Biochemist: The starting design is a 75-residue minibinder against bacterial pyridoxamine 5'-phosphate oxidase.

Target: MINEKLLEVMSNEGVVSIVSWNNEEAHVVNTWNSYLTVVGSDRVLIPAAGMRRTQKNVEINDKVKITLGSKEVMGHRNMGTGFLIEGTAKFVEAGTEFEMMKDKFPFLSRVLEITVISAKQTL

Starting binder: MSEGEKEEALALLRKMVRLVASGDPSKFAELMEEYEKLEAVSPTMAEYFIAVIEQSPDDSEEEIMQDFRRLVAAQ

Co-folded model of the target and the binder:
């Protein structure tokens, strides 16, 4: 679940890597910590402008792995920490949350919704 | 956006996508010049370009431009 340390990481700018796959290979795309919008305790909304291959993969198998971090957040022992998030993903094109995200990020064509299964601090 | 501004934005977006796809660091100054022109026409389109570069590293120019055309049409 999304804990206080993960929220602290998200509040500092950094790169988010999103991994999806098909039967043949993994596909990796990036976004930014600042693009993540947390809803409740287990959902993250992300503005998607491209991510077409990610979408194709998710339509076959909705599992994803996501990493993010920040050198500005204290980890277990040292400054700098990150998280491995495992979850499911789906692309959303309409509804109240889509409209809310469109207002925040006018460039988006879809919203990537992540439902968090686990979030593990890595450092 | 006027129809002329929409056409200008799409032309800038396509050129910038091609500059990035070239992988040629010597073209960075040209890319930044085109980005500034795009931002002056539409800050939203400039922001879309940034998001696409990070989110679609393997997508074709045609796939990327399809989404740009939809976004521009909504302006």
């Amino acid at each position: 679940m999304i804990n206080e340390k993960l929220l602290e990481v998200m509040s500092n700018e950094g790169v988010v890597s999103i991994v999806s796959w098909n039967n043949e290979e993994a596909h990796v795309v990036n976004t930014w910590n600042s693009y993540l919008t947390v809803v409740g305790s287990d959902r993250v909304l992300i503005p998607a402008a491209g991510m077409r291959r990610t979408q194709k993969n998710v339509e076959i198998n909705d599992k994803v792995k996501i990493t993010l971090g920040s050198k500005e957040v204290m980890g277990h022992r040292n400054m700098g920490t990150g998280f491995l998030i495992e979850g499911t993903a789906k692309f959303v094109e309409a509804g109240t949350e889509f409209e809310m995200m469109k207002d925040k990020f006018p460039f988006l064509s879809r919203v990537l919704e992540i439902t968090v299964i686990s979030a593990k601090q890595t450092l | 956006m006027s129809e002329g501004e929409k056409e200008e934005a799409l032309a800038l977006l396509r050129k910038m996508v091609r500059l990035v796809a070239s992988g040629d660091p010597s073209k960075f100054a040209e890319l930044m010049e085109e980005y500034e022109k795009l931002e002056a026409v539409s800050p939203t389109m400039a922001e879309y370009f940034i998001a696409v570069i990070e989110q679609s590293p393997d997508d074709s120019e045609e796939e990327i431009m399809q989404d740009f055309r939809r976004l521009v049409a909504a302006q």

How does it sit?

Structural biologist: Every structure and outcome here is predicted, and none is measured. On the binder's third helix, Tyr48, Ala51 and Val52 cover a patch formed by target Ala49 and Phe107. Binder Gln55 hydrogen-bonds to target Thr31 and the backbone of Pro47 and Ala49. The following loop lies against a target strand, and Asp67 in the fourth helix forms a salt bridge with target Arg52.

Biochemist: Is the mutant with arginine in place of binder Pro57 predicted to bind more strongly?

Structural biologist: Yes, it appears to, and it becomes the baseline. The loop proline rests on target Val29, whereas arginine only brushes His27 through Asn30 and Arg53. Binder Glu54 also loses its contact with target Trp32, so the contacts don't explain the gain.

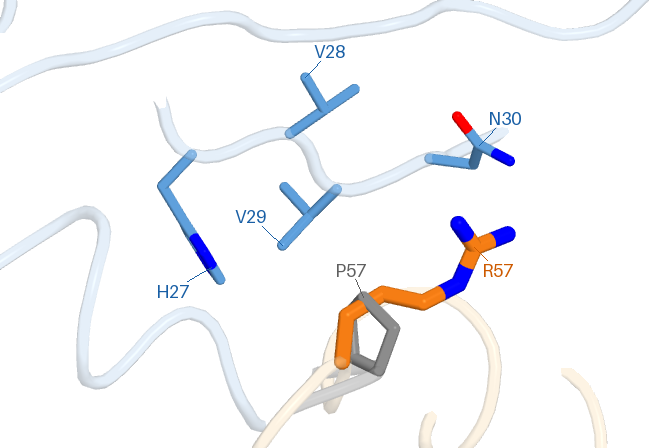
Arginine in place of Pro57 near target His27 through Asn30, with the old side chain gray, the new one orange and target residues blue. In every panel, a dashed line is a polar contact in that particular model; only those that persist from model to model count as bonds in the text.

Biochemist: Would phenylalanine in place of both Leu13 and Tyr48, with glycine in place of Asp58, be a gain or a loss?

Structural biologist: A large predicted gain, and all three join the baseline. Binder Phe48 reaches target Ala49 and Phe107, where the previous baseline's tyrosine meets only Phe107. Binder Thr44 and Glu47 also settle onto that patch, though Gln55 loses bonds to target Gly50 and Met51. Gly58 largely gives up aspartate's contact with target His27, and position 13 stays off the interface. Shedding the hydroxyl may suit this nonpolar surface, but no mutation can be credited alone.

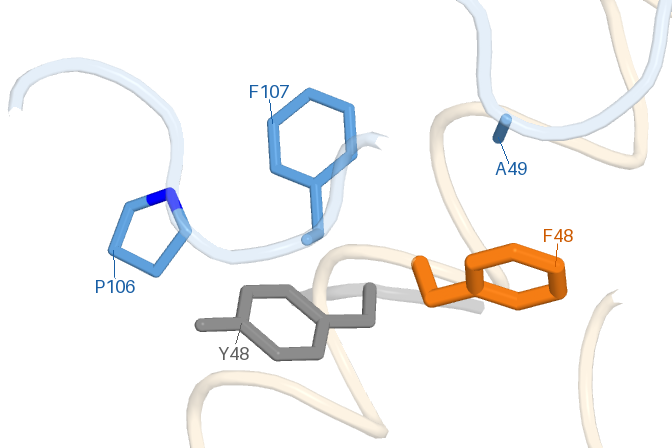
Phenylalanine in place of Tyr48, with target Ala49, Pro106 and Phe107.

Biochemist: Would a mutant with leucine in place of Thr44, tryptophan in place of Glu47 and phenylalanine in place of Leu71 bind better or worse?

Structural biologist: Far worse, as modelled. All three lie against target Phe107, and Trp47 adds a hydrogen bond to target Tyr35. However, binder Ala51 leaves that tyrosine, and Glu54 and Gln55 lose bonds to target Asn30 and Thr31. The added bulk may shift the helix.

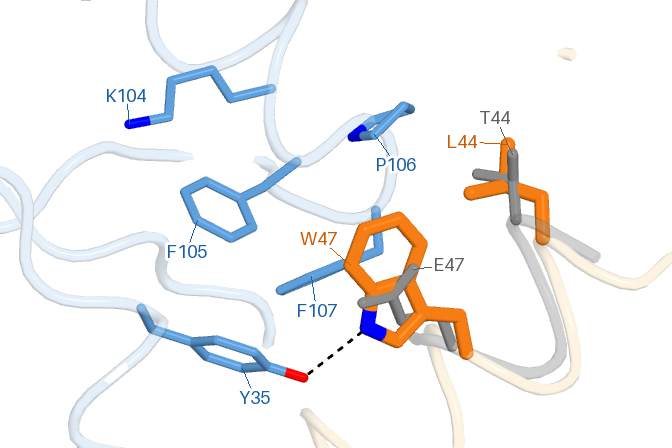
Tryptophan in place of Glu47 and leucine in place of Thr44, with target Tyr35 and Lys104 through Phe107.

Biochemist: Is stronger binding predicted with tyrosine in place of Gln55 and glutamine in place of both Arg57 and Glu63?

Structural biologist: No, it appears far weaker, with no reliable placement on the target. In the baseline, Gln55 bonds to target Thr31, Arg57's backbone to target His27, and Glu63 pairs with target Lys56. A ring may not fit where Gln55 sits, though this mutant can't separate the causes.

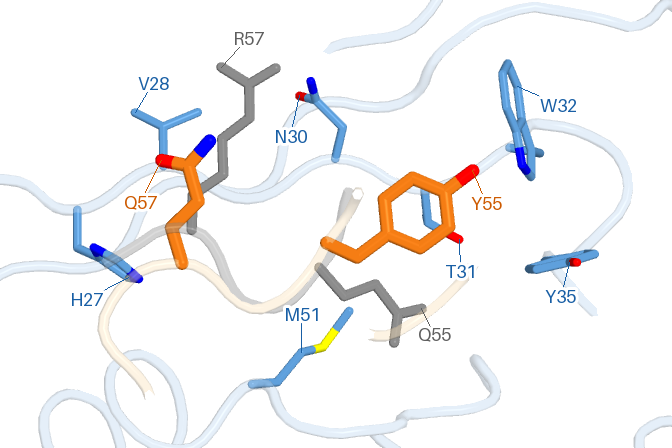
Tyrosine in place of Gln55 and glutamine in place of Arg57, near target His27, Asn30, Thr31 and Met51.

Biochemist: Would glutamate in place of Ile50 be a gain or a loss?

Structural biologist: Neither, by prediction, so isoleucine stays. It only grazes target Trp32, and glutamate finds no lasting partner, which suggests a peripheral position. Binder Ala51's contact with target Tyr35 and a bond from Glu54 to target Asn30 disappear without evident cost.

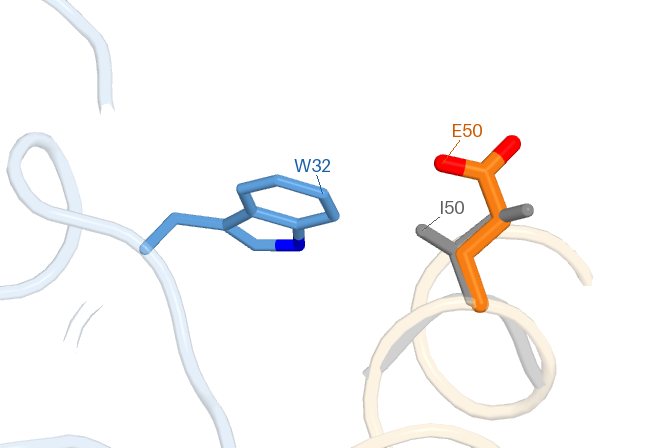
Glutamate in place of Ile50, with target Trp32.

Biochemist: Would the mutant with aspartate in place of Phe48 bind better or worse than the baseline?

Structural biologist: Far worse in the prediction. Aspartate still meets target Phe107 but no longer Ala49, and binder Thr44 and Glu47 lose their hold on the patch. A short, charged side chain probably covers this surface poorly and pays a price for shedding water.

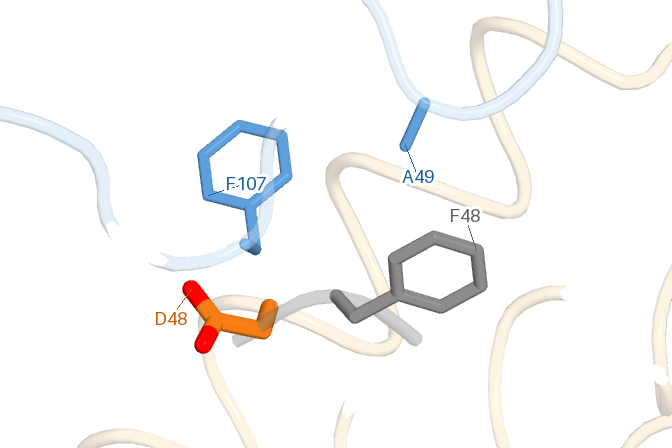
Aspartate in place of Phe48, beside target Ala49 and Phe107.

Biochemist: Is glutamate in place of Leu71 predicted to strengthen binding?

Structural biologist: No, it appears to weaken it greatly, and the binder's position becomes uncertain. Leucine only skims target Lys102, Pro106 and Phe107, so direct contacts hardly explain this. Perhaps a charge here disturbs the edge of the nonpolar patch or the packing of the binder's own helices.

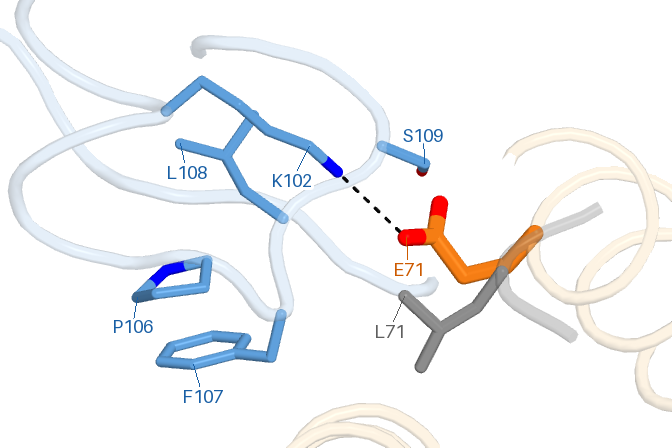
Glutamate in place of Leu71, with target Lys102 and Pro106 through Ser109.

Biochemist: Would glutamine in place of Glu63 be a gain or a loss?

Structural biologist: Neither one, as computed, and the baseline keeps glutamate. The salt bridge from this fourth-helix position to target Lys56 goes, but glutamine still leans on target Arg52. That charge pair seems dispensable, perhaps because water competes for it.

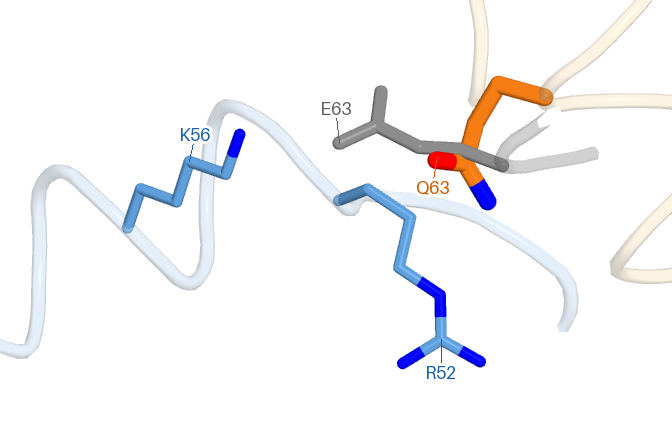
Glutamine in place of Glu63, beside target Arg52 and Lys56.

Biochemist: Would the mutant with isoleucine in place of Gln55 bind better or worse?

Structural biologist: Far worse is the prediction, with no dependable binding arrangement. Glutamine fits against target Thr31 and Met51 while bonding to Thr31 and the backbone of Pro47 and Ala49. Isoleucine's branched hydrocarbon cannot make those bonds, which likely leaves the target's polar groups unsatisfied.

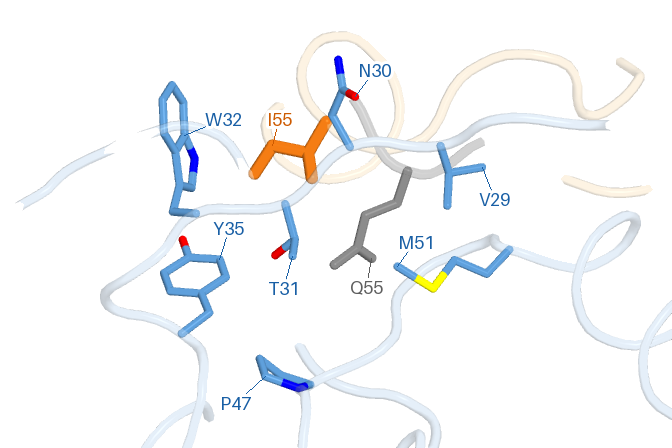
Isoleucine in place of Gln55, near target Thr31, Pro47 and Met51.

Biochemist: Is stronger binding expected with tryptophan in place of Phe48, glutamine in place of Glu54 and serine in place of Asp67?

Structural biologist: No, it is expected to be much weaker. Trp48 keeps target Phe107 but trades Ala49 for Pro106, and binder Thr44 and Glu47 lose their packing. Gln54 keeps the backbone bond to target Asn30, drops the other hydrogen bond and touches Trp32. Ser67 replaces the salt bridge with hydrogen bonds to target Arg52 and Ala49. The losses around position 48 echo the aspartate mutant, hinting at poor fit, but any of the three could contribute.

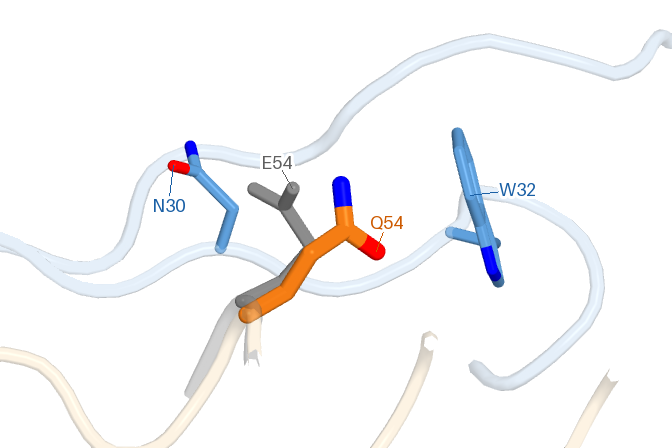
Glutamine in place of Glu54, with target Asn30 and Trp32.

Biochemist: Would tyrosine in place of both Gln55 and Asp59, with aspartate in place of Gly58, be a gain or a loss?

Structural biologist: A large predicted loss. Tyr55 merely brushes target Asn30, and Tyr59 gives up aspartate's bonds to the backbone of target Arg52 and Arg53. Unlike glycine, Asp58 bonds extensively, to target His27 and Met51 through Thr54. These new loop contacts apparently cannot make up for what is lost.

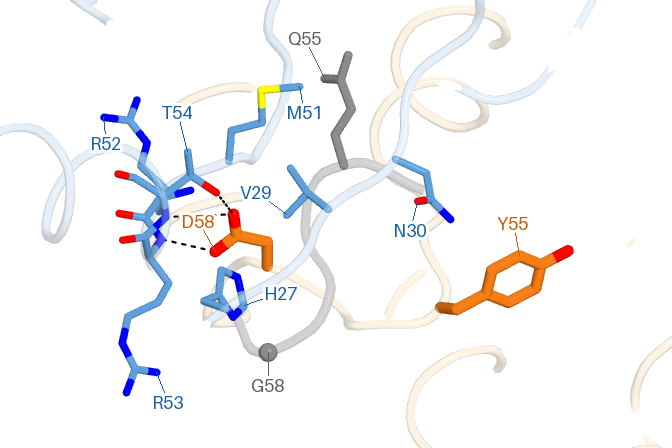
Aspartate in place of Gly58 and tyrosine in place of Gln55, near target His27, Asn30 and Met51 through Thr54.

Biochemist: Would binding be better or worse with tryptophan in place of Gln55, threonine in place of Glu63 and tyrosine in place of Arg70?

Structural biologist: Far worse, as predicted, and no trustworthy arrangement emerges. Replacing Arg70 removes a positive charge near target Arg52, which might ease repulsion, while Thr63 cannot form the salt bridge to target Lys56. Given the isoleucine result, I chiefly suspect the loss of Gln55.

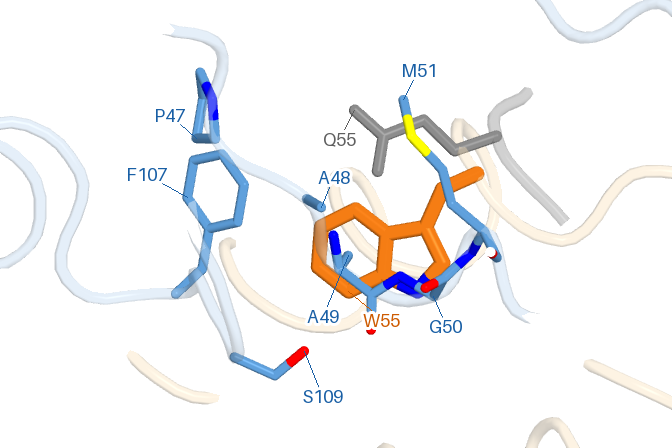
Tryptophan in place of Gln55, overlaid on the earlier design's pose, with target Pro47 through Met51 and Phe107.

Biochemist: Is the mutant with isoleucine in place of Thr44 predicted to bind more strongly?

Structural biologist: No, it appears comparable, so threonine remains. Both branched side chains rest on target Pro106 and Phe107, and nothing changes elsewhere. Threonine's hydroxyl seems unimportant here.

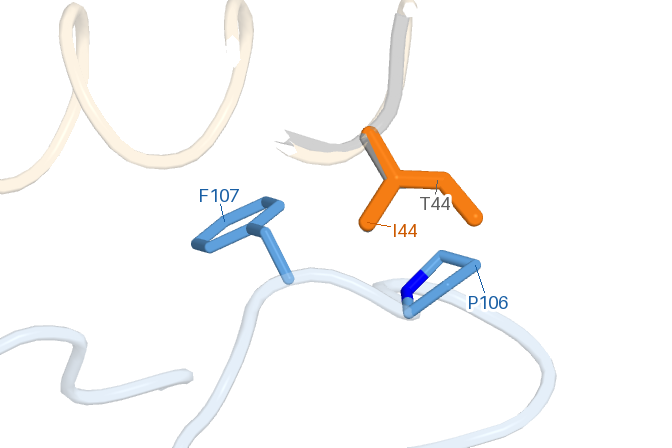
Isoleucine in place of Thr44, beside target Pro106 and Phe107.

Biochemist: Would proline in place of Glu54 be a gain or a loss?

Structural biologist: A predicted gain, and it enters the baseline. Proline loses one hydrogen bond to target Asn30 but keeps the backbone bond and adds packing against target Trp32. Binder Gln55 gains bonds to target Gly50 and Met51, and Arg57 to target Asn30, while Ser56 loses its bond to that methionine. Proline often disrupts helices, but near this helix's end it may steady a useful turn while offering the tryptophan a nonpolar ring.

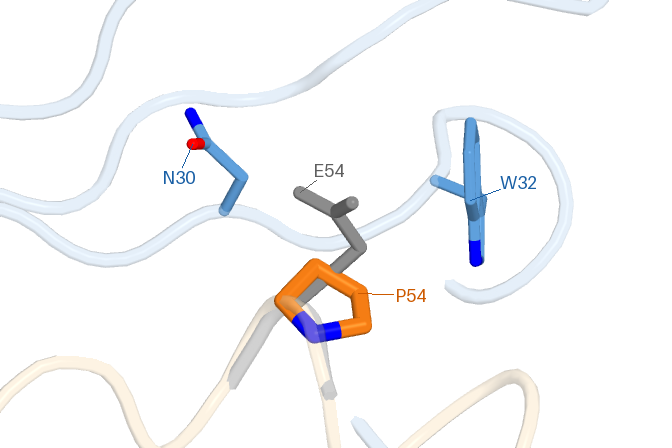
Proline in place of Glu54, with target Asn30 and Trp32.

Biochemist: Would a mutant with phenylalanine in place of Val52, asparagine in place of Gln55 and glutamine in place of Asp67 bind better or worse than that baseline?

Structural biologist: Far worse by prediction, with no convincing placement. Asparagine keeps an amide but may be too short to reach glutamine's partners. Phenylalanine could crowd target Ala49, where valine fits, and Gln67 lacks the charge to pair with target Arg52. Their effects can't be separated.

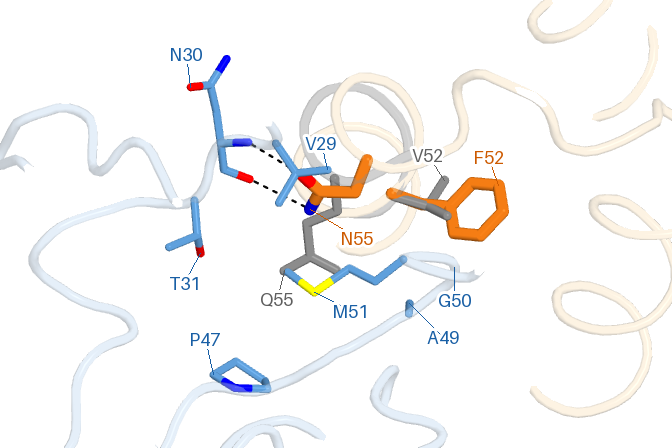
Asparagine in place of Gln55 and phenylalanine in place of Val52, near target Thr31, Pro47, Ala49 and Met51.

Biochemist: Is threonine in place of Gln55 predicted to strengthen binding?

Structural biologist: No, binding appears far weaker, and the binder cannot be placed reliably. Threonine can hydrogen-bond, but probably cannot span from target Thr31 to the backbone of Pro47, Ala49 and Gly50 as glutamine does. Polarity alone seems insufficient.

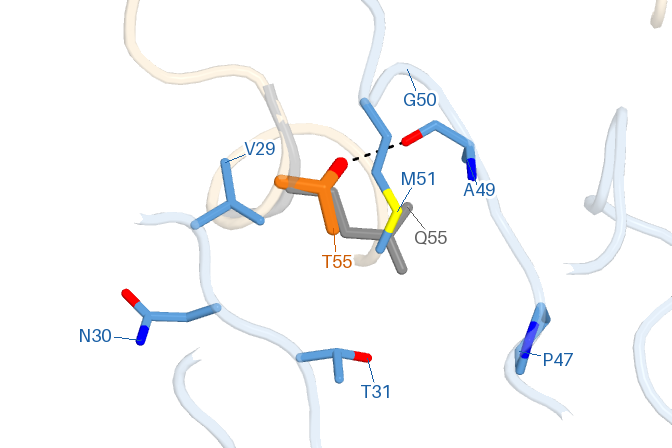
Threonine in place of Gln55, near target Thr31, Pro47 and Ala49 through Met51.

Biochemist: Which design comes out best overall?

Structural biologist: The one carrying Phe13, Phe48, Pro54, Arg57 and Gly58. It is predicted to bind far better than the start, with a confidently modelled interface.

Its sequence: MSEGEKEEALALFRKMVRLVASGDPSKFAELMEEYEKLEAVSPTMAEFFIAVIPQSRGDSEEEIMQDFRRLVAAQ

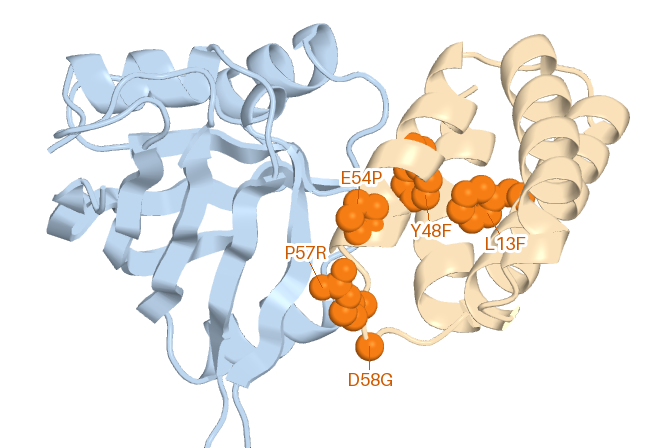
The whole final complex, with the target pale blue, the binder pale orange and side chains that differ from the start as orange spheres.

Biochemist: What does this target want from a binder?

Structural biologist: Above all, the predictions favor glutamine at binder position 55, with the reach to link target Thr31 to the backbone around Ala49. Every mutant replacing it fares far worse. They also favor nonpolar cover for target Ala49 and Phe107, supplied by binder Phe48, Ala51 and Val52, with Leu71 nearby. Proline is preferred to glutamate at 54, and arginine to proline at 57, while Phe13 and Gly58 have no separate evidence.

Binder Asp59 and Asp67 engage target Arg52, though neither is tested alone, and positions 44, 50 and 63 each tolerate a substitution. The predictions argue against negative charge at 48 or 71, against enlarging several side chains around target Phe107 at once, and against trading Gln55's hydrogen bonds for contacts elsewhere.